# Minibinder mutations against a putative pre-16S rRNA nuclease

The site on this putative pre-16S rRNA nuclease from the Parcubacteria group posed a problem of mixed chemistry. Nonpolar side chains on its helices and a neighbouring strand lay among serines and glutamines, so a binder had to cover greasy surface without leaving polar groups buried and unpaired. All structures and binding effects described here came from prediction, not measurement.

Target sequence: MKILGVDYGTKRIGLAITDADATMAFPHSVIKNDNKILENFSKVISDNDVKAIIIGESKNYKMEDNLIMEDIINLKKVLEKEFDLEVDLHPEVLTSAQAEFIQGKNDMIDASAASIILQSYLDSNKRDSNKKV

Starting binder, a 71-residue minibinder: SLEEERRELIRQMREVFRELAALDREVIESGELTPDSKRRIKEAINRNLSLFARYAAVAAKLKAEEAAANQ

Predicted starting complex, target first:
């Protein structure tokens, strides 16, 4: 089963996707955050047979945290309804450093951010099921 | 071989993911994003991007070999 990782941005959305065994996250693409967002998600979901979606939770330490989180929660609800998929939130890793590094650099950085989020989710589930003492 | 190179690239990418997770914990635990932490995060992200690019190239070569074998 393939899982889609999402790094939400107000202008651009970074996407990552797992291998078929859901063990490794790979950067996939970047889509525009515009009025065609559902069409863009539909193409990626269909082309890759996506079965679940993980959206990173924003940890912006400034005022923008509240505005972005409302958009993220709304996106979760829309994706659940439109595609009938399980959509969960996962704490975003390195958000402050990624934001500073990403400012206008390239699309692969946005996709890489999504892969970091998705891999963090995979590793926490794998670790729980394979505990070593 | 290309398959061995692919597996090695995946192993290195996993190692970078572990490094980024450790750096995130350092930042959360300290409550501070220091200049040293920023530099290490940027270097790890850049290395991961380089590994992804190399992986994509190896995957493309493997796909081309598969296509040639099907002729």
């Amino acid at each position: 089963m393939k899982i889609l990782g999402v790094d939400y941005g107000t202008k651009r959305i970074g996407l990552a996707i797992t291998d078929a065994d859901a063990t490794m996250a790979f950067p996939h693409s970047v889509i525009k955050n515009d009025n065609k967002i559902l069409e863009n998600f539909s193409k990626v979901i269909s082309d890759n047979d996506v079965k679940a979606i993980i959206i990173g939770e924003s940890k912006n330490y400034k005022m923008e945290d509240n505005l972005i989180m409302e958009d993220i929660i709304n996106l979760k609800k829309v994706l659940e309804k439109e595609f009938d998929l399980e959509v969960d939130l996962h704490p975003e890793v390195l958000t402050s450093a990624q934001a500073e590094f990403i400012q206008g650099k390239n699309d692969m950085i946005d996709a890489s951010a999504a892969s970091i989020i998705l891999q963090s989710y995979l590793d926490s589930n794998k670790r729980d099921s394979n505990k070593k003492v | 071989s290309l398959e061995e190179e692919r597996r090695e690239l995946i192993r290195q990418m996993r190692e970078v993911f572990r490094e980024l997770a450790a750096l995130d914990r350092e930042v959360i635990e300290s409550g501070e994003l220091t200049p040293d932490s920023k530099r290490r995060i940027k270097e790890a992200i850049n290395r991961n991007l380089s590994l992804f690019a190399r992986y994509a190239a190896v995957a493309a070569k493997l796909k081309a070999e598969e296509a040639a074998a099907n002729q």

Each mutant was made from the working design, the best binder up to that point. Mutated positions belong to the binder, and their contact partners to the target.

1. The first mutant combined F17Y in helix 1 with I41M, L49V and Y55R in helix 2. F17 had packed on target M24, S115, I116 and Q119, I41 on L94 and A97, L49 on M108 and S112, and Y55 on F26. With these mutations the complex was predicted to hold about as before, and the working design stood. Y17 kept its packing and added hydrogen bonds to target S115 and the A25 backbone. M41 lost A97, V49 traded S112 for I109, and R55 still lay on F26. Gains and losses may have cancelled.

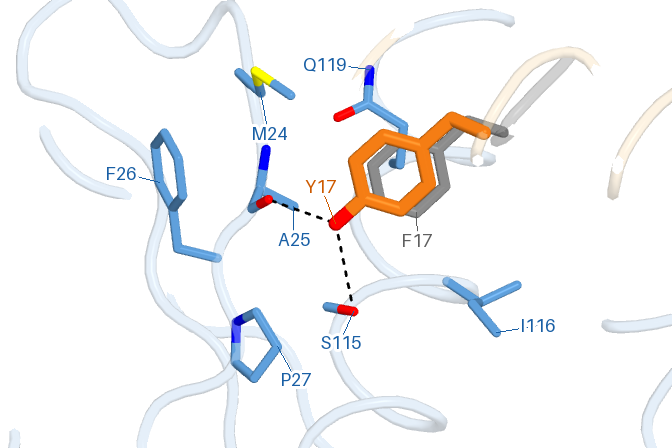
F17Y beside target M24, A25, S115 and Q119, with the old side chain gray, the new one orange and target residues blue. Dashes in these pictures mark polar contacts in a single prediction; some don't hold up in repeat predictions, and the text doesn't count them.

2. F52L and Y55E replaced two aromatic residues in helix 2. F52 had rested on target F26 and P27, and Y55 on F26. The binder was now predicted to bind less readily, and the mutant was dropped. It had no reliable pose, but removing both rings plausibly left target F26 poorly covered.

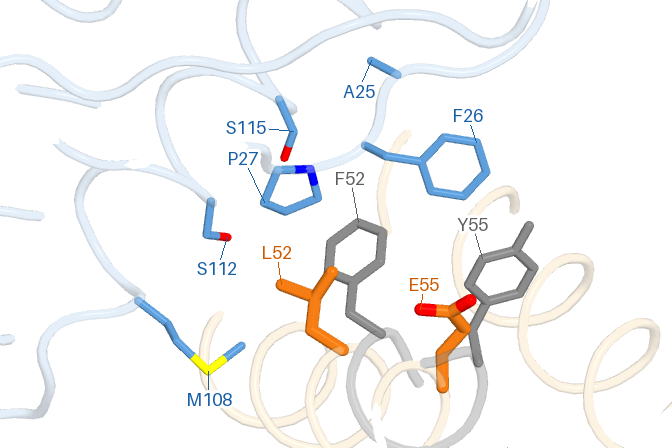
F52L and Y55E near target F26 and P27.

3. This mutant carried I10V, F17I, K38T and L49F. I10 had only grazed target M24, F17 had sat among M24, S115, I116 and Q119, K38 had formed a salt bridge with E100, and L49 had touched M108 and S112. Predicted affinity declined from the working design. The binding geometry was uncertain. A branched isoleucine may have fitted poorly in place of the flat ring, or F49 may have crowded the target helix.

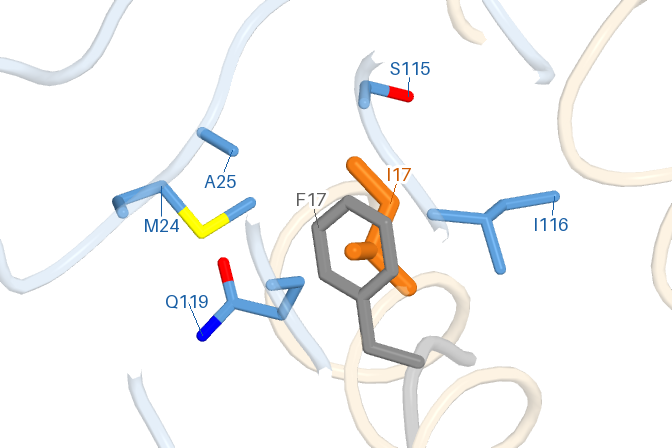
F17I with target M24, S115, I116 and Q119.

4. F17R, K38Q, K42A and F52Y came together. They altered the ring beside target M24 and I116, the salt bridge to E100, a contact with F101 and the ring on F26 and P27, respectively. The set weakened modelled binding and gave no dependable structure. Placing arginine's charge in a partly nonpolar pocket was one possible cost.

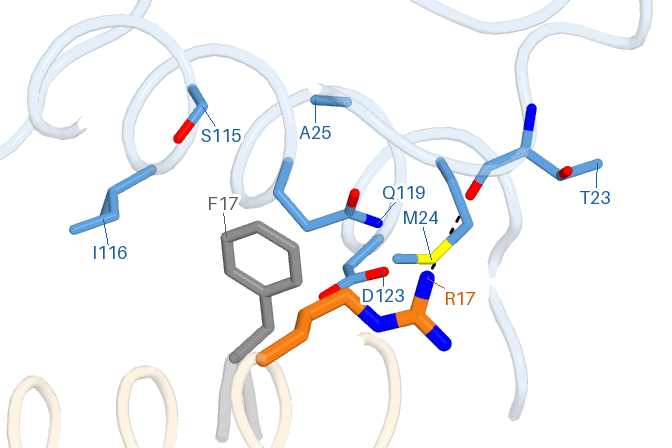
F17R with target M24, S115, I116 and Q119.

5. R14V and D24W both lay in helix 1, where R14 had packed on target M24 and D24 on V93 and L94. Against the working design, this mutant was probably the weaker binder. Its placement was unresolved. Tryptophan may have been too bulky for the space, and valine, which suits helices poorly, may have been too short to reach M24.

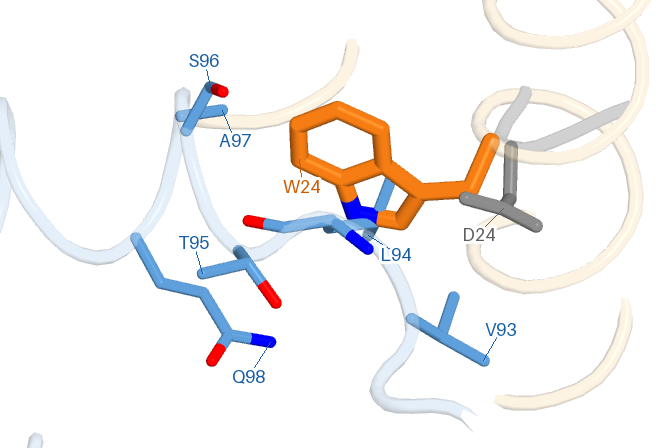
D24W near target V93 and L94, with the mutant laid onto the earlier design's pose.

6. The next set was D24E, R25Y, K38S and F52L. D24 had touched target V93 and L94, R25 had lacked a steady partner, K38 had paired with E100, and F52 had covered F26 and P27. Owing to these mutations, the modelled complex weakened. No trustworthy pose emerged, though losing the ring at 52 was again a possible cause.

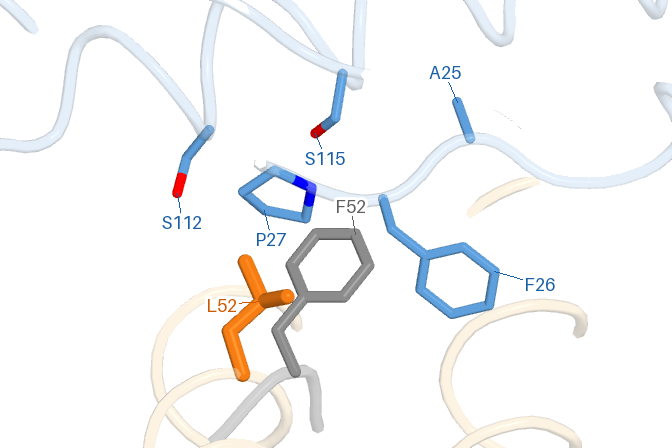
F52L near target F26 and P27.

7. F17Y was paired with D24E. F17 had packed on target M24, S115, I116 and Q119, and D24 on V93 and L94. The binder was now predicted to bind more readily, and this mutant became the working design. Y17 again hydrogen-bonded to target S115 and the A25 backbone, while the longer E24 kept its packing and reached S120 with a hydrogen bond. Both mutations seemed to supply polar partners without giving up a nonpolar footing. Each had appeared earlier in a mutant that brought no gain, and neither was tested alone.

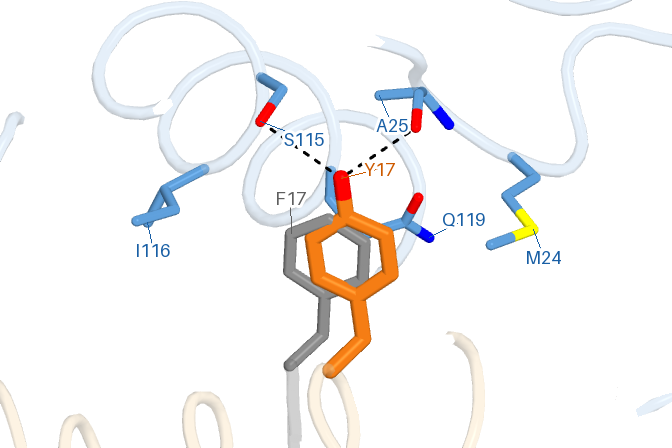
F17Y with target M24, A25, S115 and Q119.

8. R14L, V27W, K38Y and F52M were combined. R14 had packed on target M24, V27 had brushed V93, K38 now had no regular contact, and F52 had lain on F26 and P27. Predicted affinity fell far below that of the working design, and the pose was uncertain. Flexible methionine may have been a poor substitute for the ring, and the large W27 may have clashed.

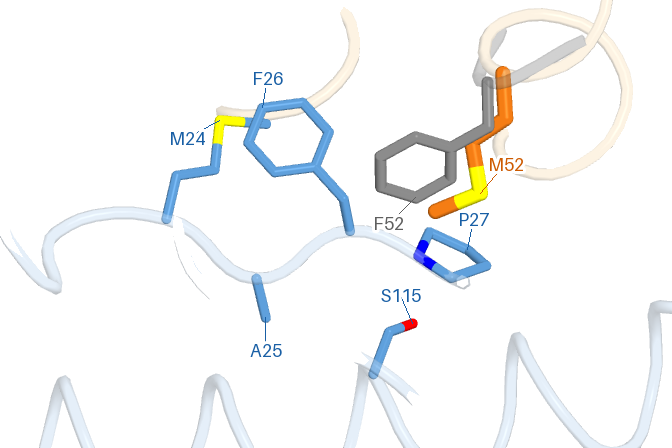
F52M near target F26 and P27, with the mutant laid onto the earlier design's pose.

9. Y17K came with F52Y. Y17 had packed on target M24 and Q119 and bonded to A25 and S115, while F52 had covered F26 and P27. The pair greatly weakened computed binding, leaving no credible pose. Lysine probably brought a poorly solvated charge into the pocket, and the hydroxyl at 52 may have lacked a partner.

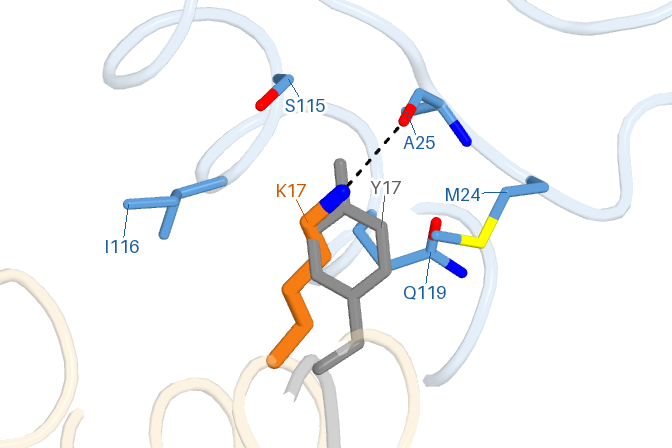
Y17K with target M24, A25, S115 and Q119.

10. K38Q and I45L changed helix 2, where K38 had no steady partner and I45 had packed on target Q98 and I116. The mutant was probably as good a binder as the working design, which was retained. Q38 touched target F101, and L45 added I109 and S112, including a backbone hydrogen bond to the latter. The extra contacts brought no evident gain, suggesting that either aliphatic isomer could serve at 45.

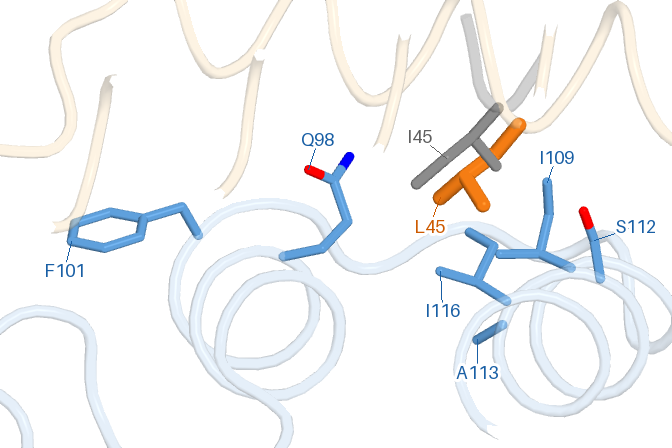
I45L with target Q98, I109, S112 and I116.

11. This mutant carried L20R, A21V, E24Q and K38P. L20 had packed on target L94 and I116, and A21 had grazed D123. E24 had touched V93 and L94 and bonded to S120, while K38 had no steady contact. Owing to these mutations, the predicted complex weakened sharply and could not be placed with confidence. Arginine between nonpolar residues and a helix-disrupting proline were both plausible causes.

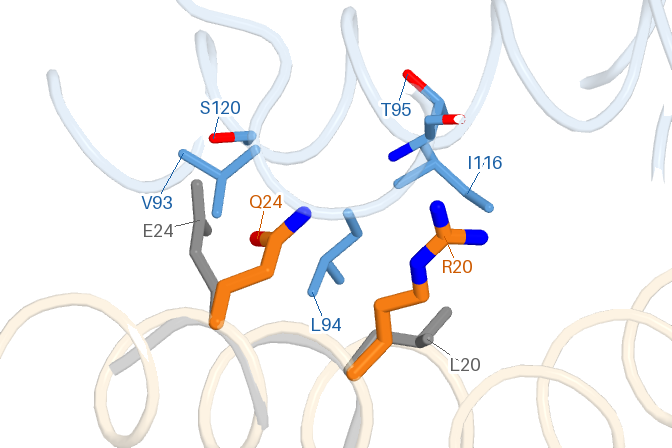
E24Q and L20R near target V93, L94, I116 and S120, with the mutant laid onto the earlier design's pose.

12. I10L was paired with F52L. In the working design, I10 had packed on target M24 and F26, and F52 on F26 and P27. The binder was now expected to bind less readily. L10 kept both partners, but L52 held only P27, and binder L20 lost target L94. The missing contact between aromatic rings at target F26 was a likely reason.

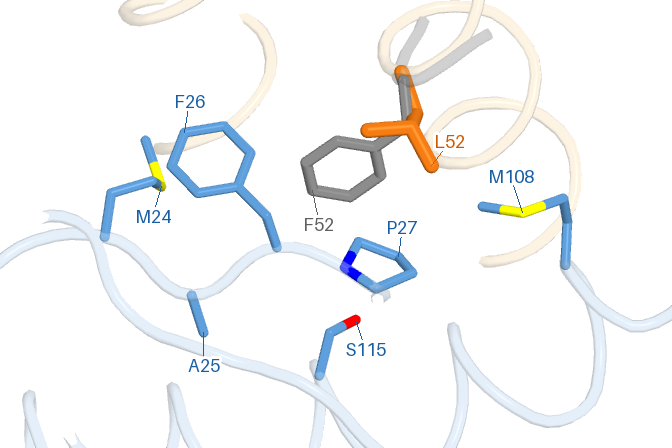
F52L near target F26 and P27.

13. I10L was next paired with L20V. I10 had touched target M24 and F26, and L20 had touched L94 and I116. Predicted affinity improved, and the mutant became the working design. L10 kept its partners and the smaller V20 retained only I116. Elsewhere, binder L33 gained target S96, and K38 gained A97 and E100. The binder may have settled differently, though the contacts did not clearly explain the gain. The result also pointed to F52L as the liability in mutant 12.

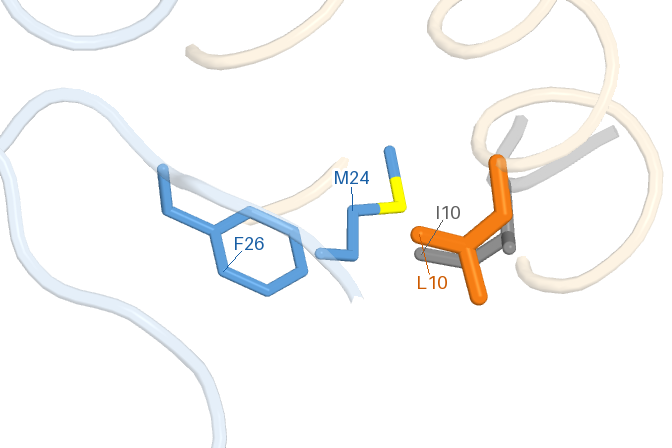
I10L with target M24 and F26.

14. Y17M and Y55W replaced two tyrosines. Y17 had packed on target M24, S115, I116 and Q119 and bonded to A25 and S115, while Y55 had rested on F26. The pair left modelled binding about as it was and was not carried forward. M17 lost the hydrogen bonds and I116, W55 stayed on F26, and binder L33, I45 and N48 gained contacts. Either the hydrogen bonds were dispensable or other packing compensated.

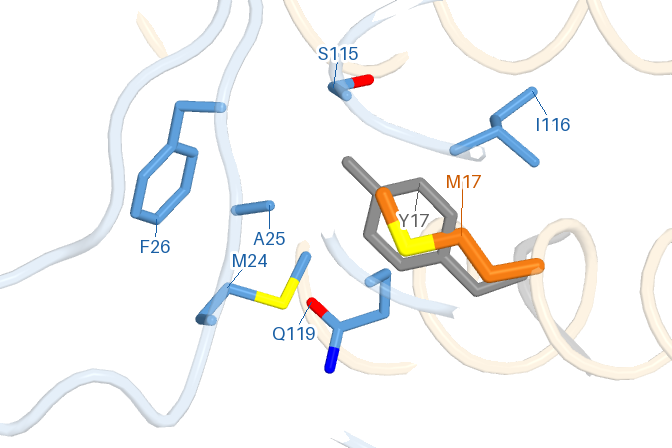
Y17M with target M24, S115 and Q119.

15. R14E, Y17I, E24I and N46L came together. R14 had touched target M24, Y17 had filled the pocket by A25 and S115, E24 had packed on V93, and N46 had skimmed F101 and I109. Against the working design, the mutant was predicted to be a much weaker binder, with no reliable pose. As in mutant 3, isoleucine may have fitted position 17 poorly, although the other mutations could have contributed.

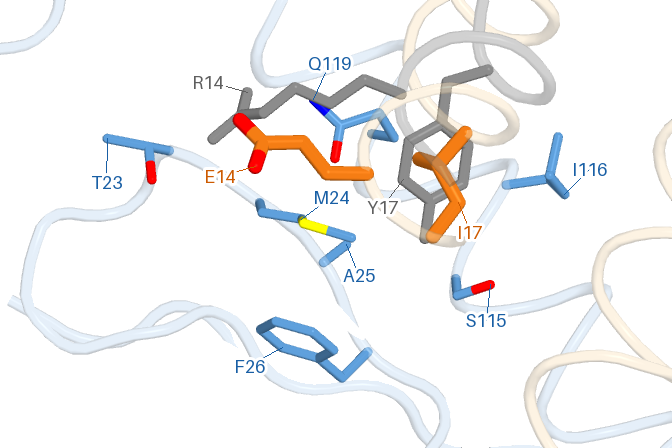
Y17I and R14E near target M24, A25, S115 and Q119.

16. This mutant carried E15Q, K38Q, K42E and N46E. E15 had no steady partner, and K38 had packed on target A97 and E100, forming a salt bridge with the latter. K42 had touched E100 and F101, and N46 had grazed F101 and I109. Owing to these mutations, the modelled complex strengthened, and the mutant became the working design. Q15 stayed free, Q38 only brushed A97 and Q98, E42 kept F101, and E46 packed on I109. Binder L49 gained a backbone hydrogen bond to target S112. Helix 2 may have seated better, but the contacts did not explain why a more acidic face near target E100 was favored.

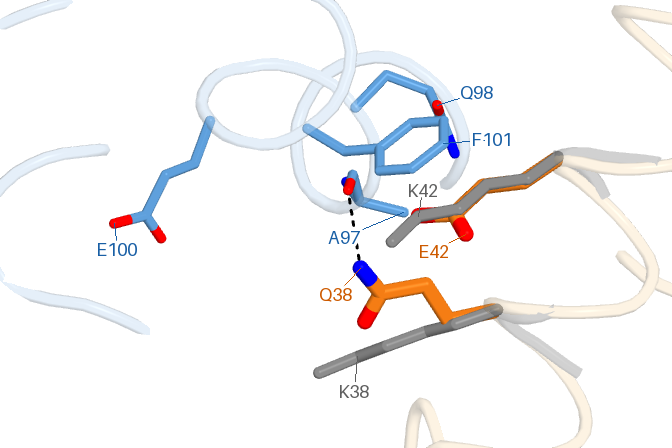
K42E and K38Q near target A97, Q98, E100 and F101.

Mutant 16 was the best overall, with a confidently modelled interface and far better predicted binding than the start. It carried I10L, E15Q, F17Y, L20V, D24E, K38Q, K42E and N46E.

Final binder: SLEEERRELLRQMRQVYREVAALEREVIESGELTPDSQRRIEEAIERNLSLFARYAAVAAKLKAEEAAANQ

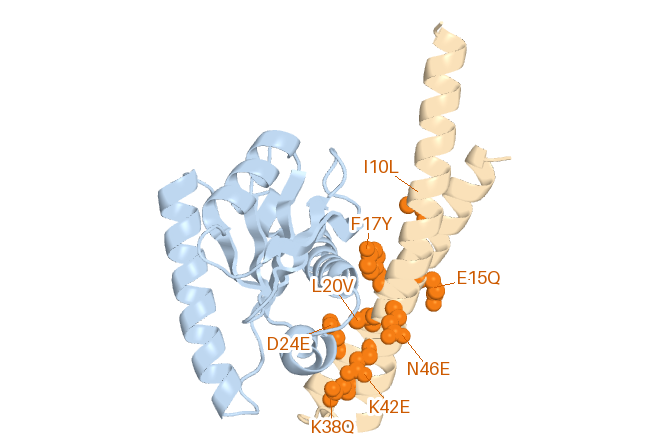
The final complex, with the target pale blue, the binder pale orange and side chains that differ from the start as orange spheres.

The predictions favored a binder that covered target M24, F26 and P27, using L10, M13, R14, F52 and Y55. Phenylalanine at 52 was the most consistent preference, since every mutant that replaced it fared worse, though always alongside other mutations. Position 17 suited a large uncharged side chain, with tyrosine pairing with target S115 and the A25 backbone, and methionine tolerated alongside W55.

Along target M108 to I116, the models favored aliphatic residues at binder positions 20, 45 and 49, with N48 bonding to the target's serines. Glutamate suited the edges at 24, 42 and 46, and the salt bridge to target E100 was not required. The changes to avoid, all inferred from combined mutations, were charge or isoleucine at 17, arginine at 20, tryptophan at 24 or 27, and proline within helix 2.